# Interface mutations in a minibinder against a DUF86 domain-containing protein

The surface covered by this binder combined charged and polar helical faces with loops bearing proline and tyrosine side chains. It belonged to a DUF86 domain-containing protein from Actinomycetota, possibly a single domain of the full protein. All structures and mutational effects described here were computed, and none was measured experimentally.

Target sequence: MRAVLVDAEVVGRRLREIGRRLAALRDVRSNGESTFLTDLALQAQAERHLQLALQCAIDIALHILADDTDRTPDDYGTAFRELGALGVLESDLADRLRLAAGLRNVLVHAYLEVDPARIWMHLSRLGDLEDYARAVDAYLQRAP

Starting 68-residue binder: SKYTEEEIKEKFKDNDPEVYKILDEKGVDGLFAEDSPFYEAGKTPEGRDKLIKNLEENAEFMLAIDEQ

Predicted complex (target, then binder):
């Protein structure tokens, strides 16, 4: 019984946070690439918003996997792949989110500056996180 | 910090299980051991401090979300 295995409030709080971070990231993206690549404050804002949105996305994945399969993945890209195997995510989306998990690891574990062009590339792919949020919401609604 | 070191460590179990395992088995010095993925960060005080700060802030953010 999938609804009994997942705490919708835990997931819901993280989904709302992803939404708030996505709105902020769209505002940063609206400045355009040239401005972003030369504005240290915009770069710092994007890095922090991406880091926190990706952490929420990973936490949702780990929560679903622990409740549903009693598994703890060794890395975060593996978590998204496993959501794909469970049918929570389509495989193409799971693959795209595995790339984003690498960014989260770089941002959380960074002790050096991150290339702003790499951050901009992820600002151009915010649809992946939007699609993730929709897929998780649909998964929760499949409960009775 | 609003949270104790133990609360932060326990949050890594959910949010960064690789870090949790190292902290639990080897302590903070284990984070910067030669066989750790964070070995390079530990070669300077600045890298060590930045890594620890990033990890703690990430855990504290997620603890705060849990309290909403």
């Amino acid at each position: 019984m999938r609804a009994v295995l997942v705490d919708a409030e835990v997931v819901g709080r993280r989904l709302r946070e992803i939404g708030r971070r996505l709105a902020a990231l769209r505002d940063v993206r609206s400045n355009g690439e040239s401005t972003f690549l030369t504005d240290l404050a915009l770069q710092a804002q994007a890095e922090r918003h991406l880091q926190l949105a990706l952490q929420c996305a990973i936490d949702i994945a780990l929560h679903i996997l622990a409740d549903d399969t009693d598994r703890t993945p060794d890395d975060y890209g593996t978590a998204f792949r496993e959501l794909g195997a469970l049918g929570v995510l389509e495989s193409d989306l799971a693959d795209r989110l595995r790339l984003a998990a690498g960014l989260r690891n770089v941002l959380v574990h960074a002790y050096l500056e991150v290339d702003p062009a790499r951050i901009w590339m992820h600002l151009s792919r915010l649809g992946d996180l939007e699609d993730y949020a929709r897929a998780v919401d649909a998964y929760l609604q499949r409960a009775p | 910090s609003k949270y104790t070191e133990e609360e932060i460590k326990e949050k890594f179990k959910d949010n960064d299980p690789e870090v949790y395992k190292i902290l639990d088995e080897k302590g903070v010095d284990g984070l910067f051991a030669e066989d750790s993925p964070f070995y390079e960060a530990g070669k300077t005080p600045e890298g060590r401090d930045k890594l620890i700060k990033n990890l703690e802030e990430n855990a504290e953010f997620m603890l705060a979300i849990d309290e909403q």

Every mutation was made in the binder, and each mutant was compared with the baseline, the best design up to that point.

## Contacts along the target's helices

N15Q/K50E/F61Y altered three interface residues. The backbone of Asn15, in helix 1, had hydrogen-bonded to target Gln55, Tyr76 and Arg104. In helix 5, Lys50 had rested on target Tyr111, and Phe61 on target Glu17, Leu52 and Cys56. This mutant was predicted to bind far less tightly than the baseline. It yielded no reliable binding geometry, so the cause could not be traced.

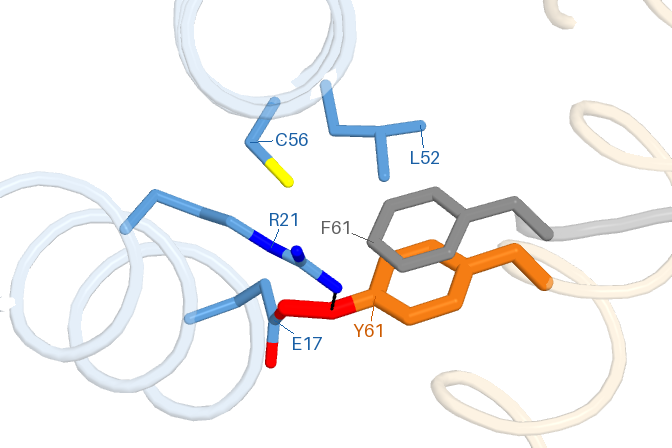
F61Y near target Glu17, Arg21, Leu52 and Cys56, with the old side chain in gray, the new one in orange and target residues in blue. Dashes in these pictures mark polar contacts in a single prediction; some don't hold up in repeat predictions, and the text doesn't count them.

N15Q/K50E/F61D changed the same contacts, with aspartate replacing the phenylalanine. Predicted affinity diminished relative to the baseline. Asp61 formed a salt bridge with target Arg48, but the Gln15 backbone kept only its bond to target Tyr76, and binder Asp16 and Pro17 lost contacts with that tyrosine. Since the two mutants differed only at position 61, aspartate appeared better tolerated there than tyrosine in this background.

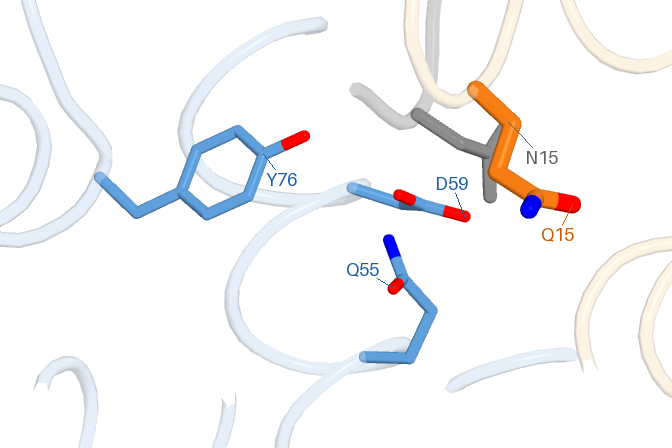
N15Q beside target Gln55, Asp59 and Tyr76.

## The helix 1–helix 2 junction

E18G removed a helix 2 side chain that had made no persistent target contact. In the model, it left the binder far better at binding, and it became the baseline. The Gly18 backbone hydrogen-bonded to target Tyr76, replacing the backbone bonds from binder Asn15 and Asp16. Binder Pro17 now packed against target Leu62, and binder Val19 against target Pro73. Glycine probably let the backbone approach the target's acidic loop without steric or electrostatic opposition.

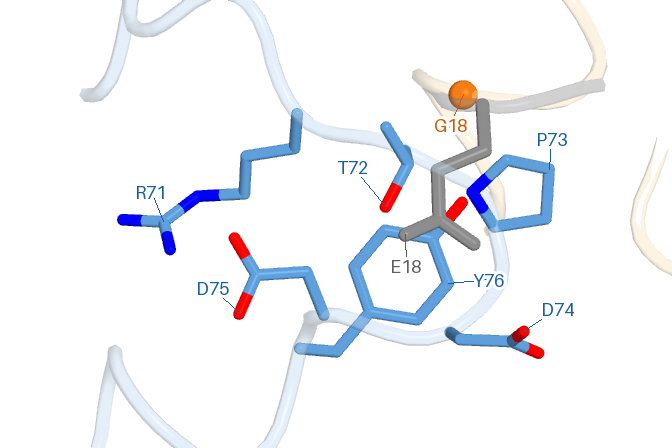
E18G beside the target segment from Arg71 to Tyr76.

N15H/D16E/A41I came next. The Asn15 backbone had bonded to target Gln55 and Arg104, while Asp16, in the adjoining loop, had hydrogen-bonded to target Tyr76 and His109 and paired with Arg104. Ala41, in helix 4, had lain against target Tyr111. Carrying these mutations, the binder was expected to attach less firmly. Glu16 preserved the aspartate's interactions, but His15 lost the bond to target Arg104 and Ile41 packed on target Ala110 instead. No single mutation could be blamed.

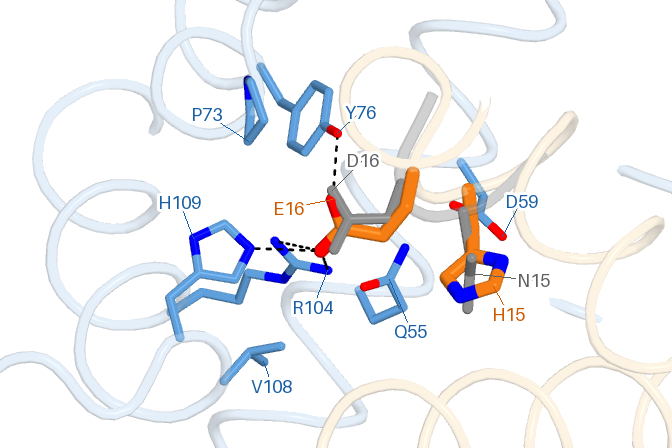
D16E and N15H among target Gln55, Asp59, Tyr76, Arg104 and His109.

T4S/D14A changed Thr4, a loop residue without lasting target contact, and Asp14, which only grazed target Asp59 and Leu62 from helix 1. The mutant was predicted to bind much less tightly. Both new side chains stayed peripheral, and binder Asn54 lost its hydrogen bond to the backbone of target Ala110. These small changes did not explain so large an effect.

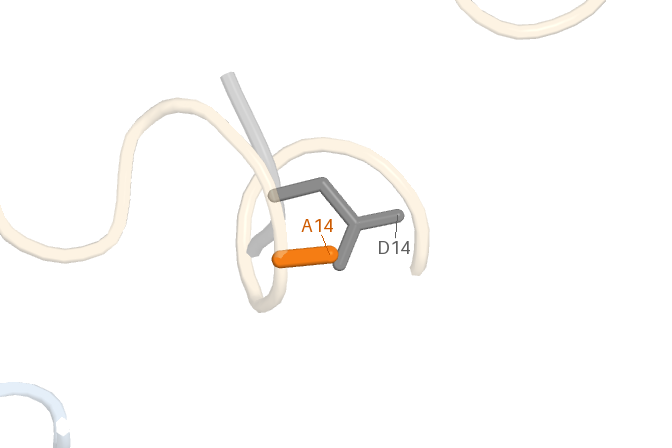
D14A, with no target residue near enough to be drawn.

## Packing against the target's loops

P17I/F38Y/E57R replaced Pro17, which had packed on target Leu62 and Tyr76, and Phe38, a loop residue lying against target Pro73 and His109. Glu57, in helix 5, had merely brushed target Arg48. Computed affinity fell sharply, and no dependable complex emerged. Losing proline's compact, rigid ring or placing a positive charge near the target arginine could each have contributed.

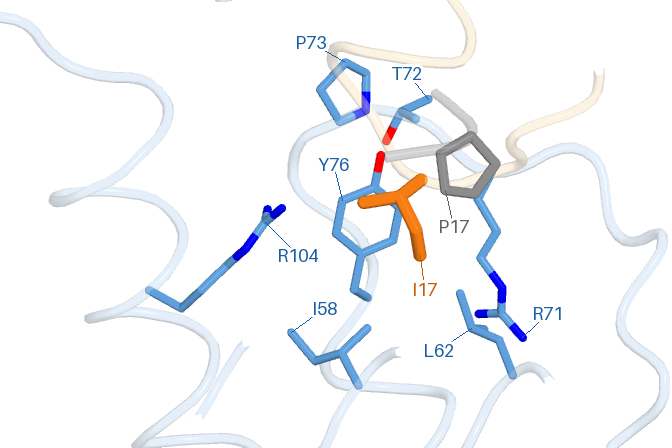
P17I overlaid on the baseline pose, near target Leu62, Pro73, Tyr76 and Arg104.

E40F/K50I introduced hydrophobic residues around target Tyr111, which Glu40 in helix 4 had lightly touched and Lys50 had packed against. In the model, the pair made the binder far worse at binding. Its placement was uncertain, leaving the cause unresolved, but greater hydrophobicity near this ring was evidently not sufficient.

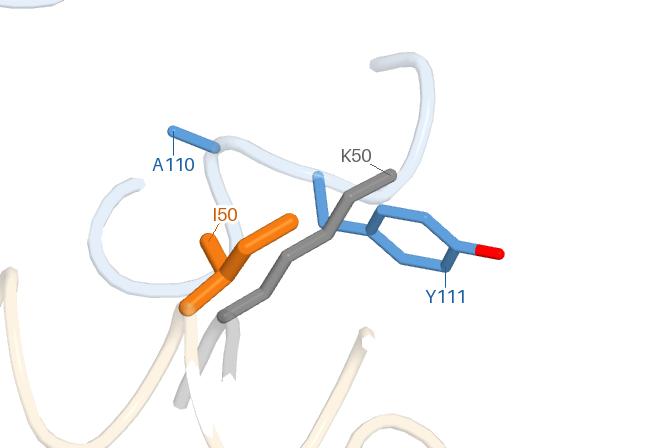
K50I beside target Ala110 and Tyr111.

## Polar contacts and their neighbors

K11Q neutralized a helix 1 lysine that had sat near the like charge of target Arg14. With it, the binder was expected to attach less firmly. Gln11 only skimmed that arginine. Binder Asn58 gained a hydrogen bond to target Arg48 but left Gln55, and binder Asn54 lost its bond to target Ala110. The rearrangement may have outweighed any relief of repulsion.

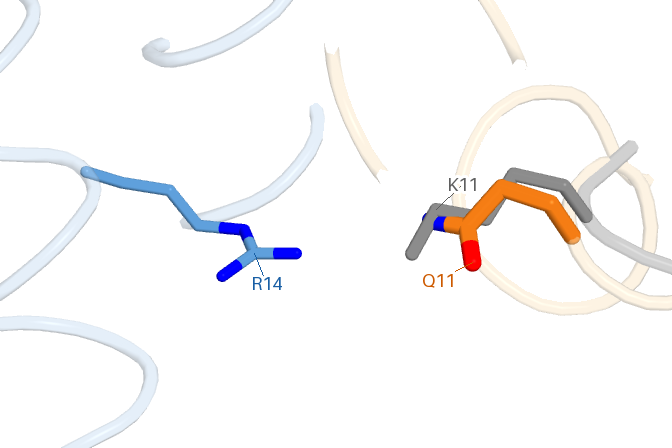
K11Q beside target Arg14.

D16T replaced the aspartate that had linked target Tyr76, Arg104 and His109. This mutant was predicted to bind far less tightly and gave no trustworthy pose. Neutral, branched threonine could not form the salt bridge and probably could not reproduce the carboxylate's hydrogen bonds, which glutamate had retained.

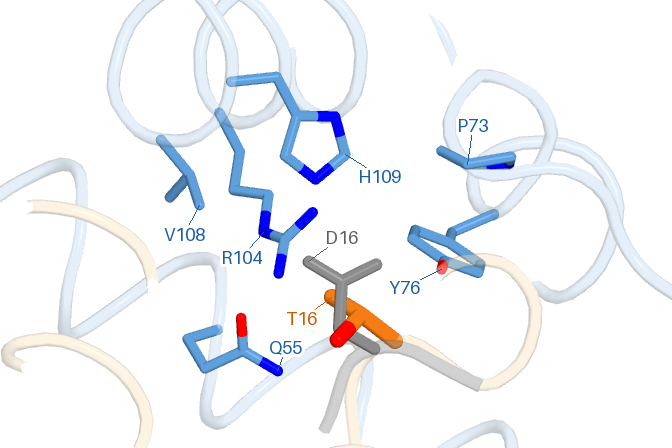
D16T overlaid on the baseline pose, among target Tyr76, Arg104 and His109.

P17Y/G47H/E57V exchanged the proline lying on target Leu62 and Tyr76, together with helix 5 residues Gly47 and Glu57, which had grazed target Tyr111 and Arg48, respectively. Predicted affinity dropped steeply, and the complex was poorly defined. Crowding at position 17 or 47 was plausible, although the mutations were not separated.

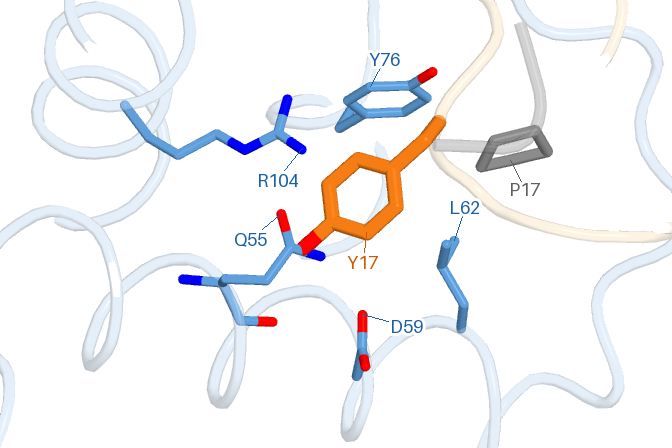
P17Y overlaid on the baseline pose, near target Leu62, Tyr76 and Arg104.

D14A alone shortened the aspartate on the fringe of target Asp59 and Leu62. In the model, it left the binder far worse at binding. Ala14 still brushed the target leucine, and binder Asn54 again lost its bond to target Ala110. D14A could thus account for the T4S/D14A result, though the contacts offered little explanation.

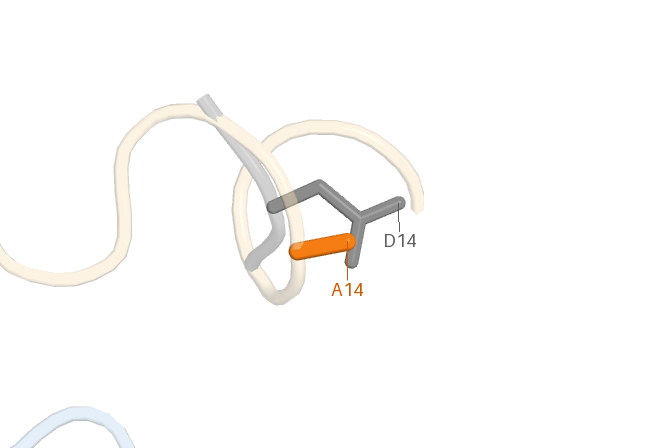
D14A, with no target residue within drawing distance.

K11Q/D14A/N15S combined the mutations near target Arg14 and Asp59 with replacement of Asn15, whose backbone had bonded to target Gln55 and Arg104. Carrying all three, the binder was expected to attach more firmly, and this became the baseline. Ser15 kept the backbone bond to target Gln55 and gained a hydrogen bond to Asp59, although the bond to Arg104 and the binder's Asn54 bond were lost. Serine's short hydroxyl side chain may have suited the target carboxylate, perhaps more so with binder Asp14 gone. N15S was never tested alone, so the gain belonged to the combination.

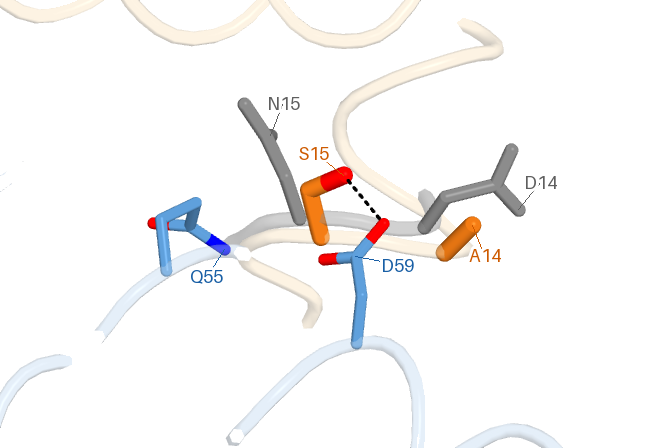
N15S and D14A near target Gln55 and Asp59.

G18E restored glutamate where the glycine backbone had bonded to target Tyr76. The mutant was predicted to bind much less tightly. Glu18 made only glancing contacts with target Asp74, Tyr76 and His109. Binder Val19 left target Pro73, and binder Lys21 lost its salt bridge to target Asp70. This supported the inference that a long acidic side chain held helix 2 away from the loop.

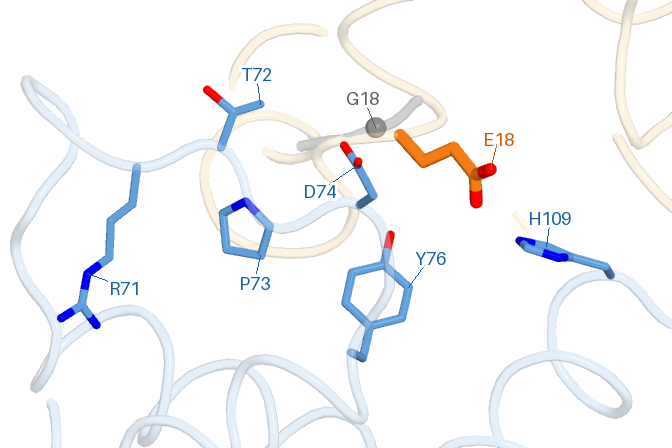
G18E near target Pro73, Asp74, Tyr76 and His109.

## Helix 5 and its surroundings

A41E/L51Y/D66E changed Ala41 and Leu51, which had packed on target Tyr111 and His109, respectively, and Asp66, which had formed salt bridges with target Arg13 and Arg14. Computed affinity diminished greatly, and no credible arrangement was obtained. All three replacements were larger and may have crowded established contacts.

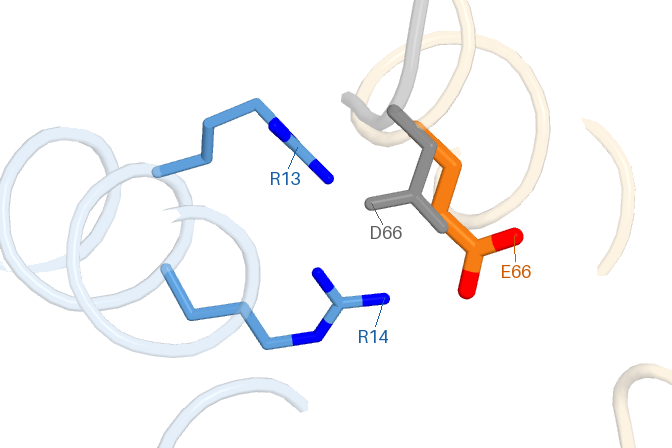
D66E overlaid on the baseline pose, beside target Arg13 and Arg14.

P17K/F61L/Q68I replaced the proline on target Leu62 and Tyr76, the phenylalanine on target Glu17, Arg21 and Leu52, and a terminal glutamine without steady contact. The model indicated far poorer binding and could not place the binder reliably. Lysine may have been repelled by target Arg104, but its effect was not isolated.

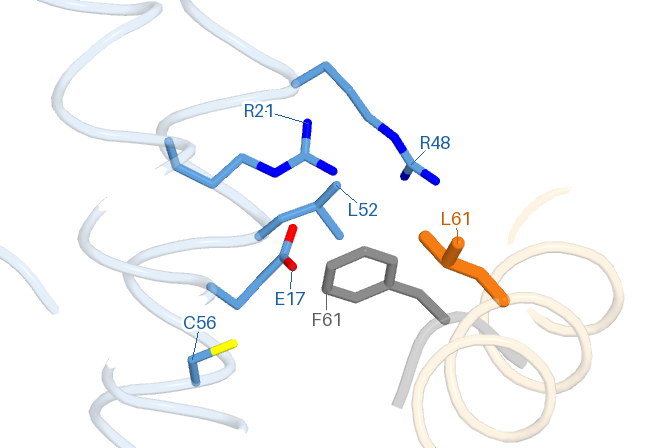
F61L overlaid on the baseline pose, among target Glu17, Arg21, Arg48, Leu52 and Cys56.

K50L/F61D changed Lys50, which by then only grazed target Ala110, and the same phenylalanine on target Glu17, Arg21 and Leu52. With this pair, the binder was expected to attach more firmly, and it became the baseline. Leu50 packed against target Tyr111, while Asp61 paired with target Arg48 and remained against Leu52. Either the nonpolar contact or the complementary charge could have helped. F61D had also appeared in a weaker mutant, so its value could not be judged apart from its partners.

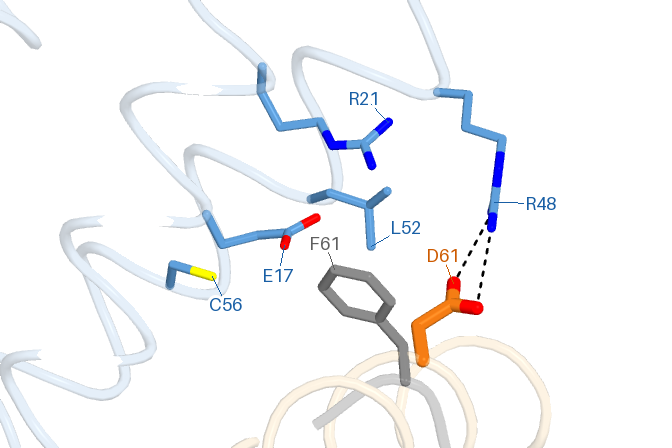
F61D among target Glu17, Arg21, Arg48, Leu52 and Cys56.

## The complete interface

The best design carried K11Q/D14A/N15S/E18G/K50L/F61D. It was predicted to bind far better than the starting design, with a confidently modelled interface.

Final sequence: SKYTEEEIKEQFKASDPGVYKILDEKGVDGLFAEDSPFYEAGKTPEGRDLLIKNLEENAEDMLAIDEQ

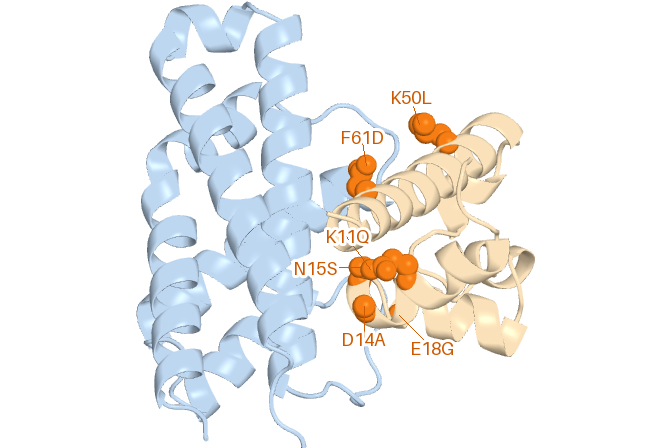
The final complex, with the target in pale blue, the binder in pale orange and side chains differing from the start as orange spheres.

The predictions favored a close fit of binder positions 15–18 around target Tyr76. The best-supported features were a carboxylate at 16, serving target Tyr76, Arg104 and His109, and glycine at 18. Proline at 17 was retained, though its replacements were only tested alongside other mutations. Serine at 15, facing target Asp59, was favored together with Gln11 and Ala14.

Around this core, the favored design placed nonpolar Val19, Ile22, Pro37 and Phe38 on target Pro73, Leu51 on target His109, and Ala41 and Leu50 on target Tyr111. Binder Asn58 hydrogen-bonded to target Gln51 and Gln55, while binder Met62 and Ile65 packed along the target helices. Complementary charges paired binder Lys21 with target Asp70, binder Asp61 with target Arg48, and binder Asp66 with target Arg13 and Arg14.

The predictions disfavored threonine at 16, glutamate at 18, and K11Q or D14A alone. Combinations placing bulkier side chains at 17, 41 or 51 also fared poorly, although their individual effects remained unresolved.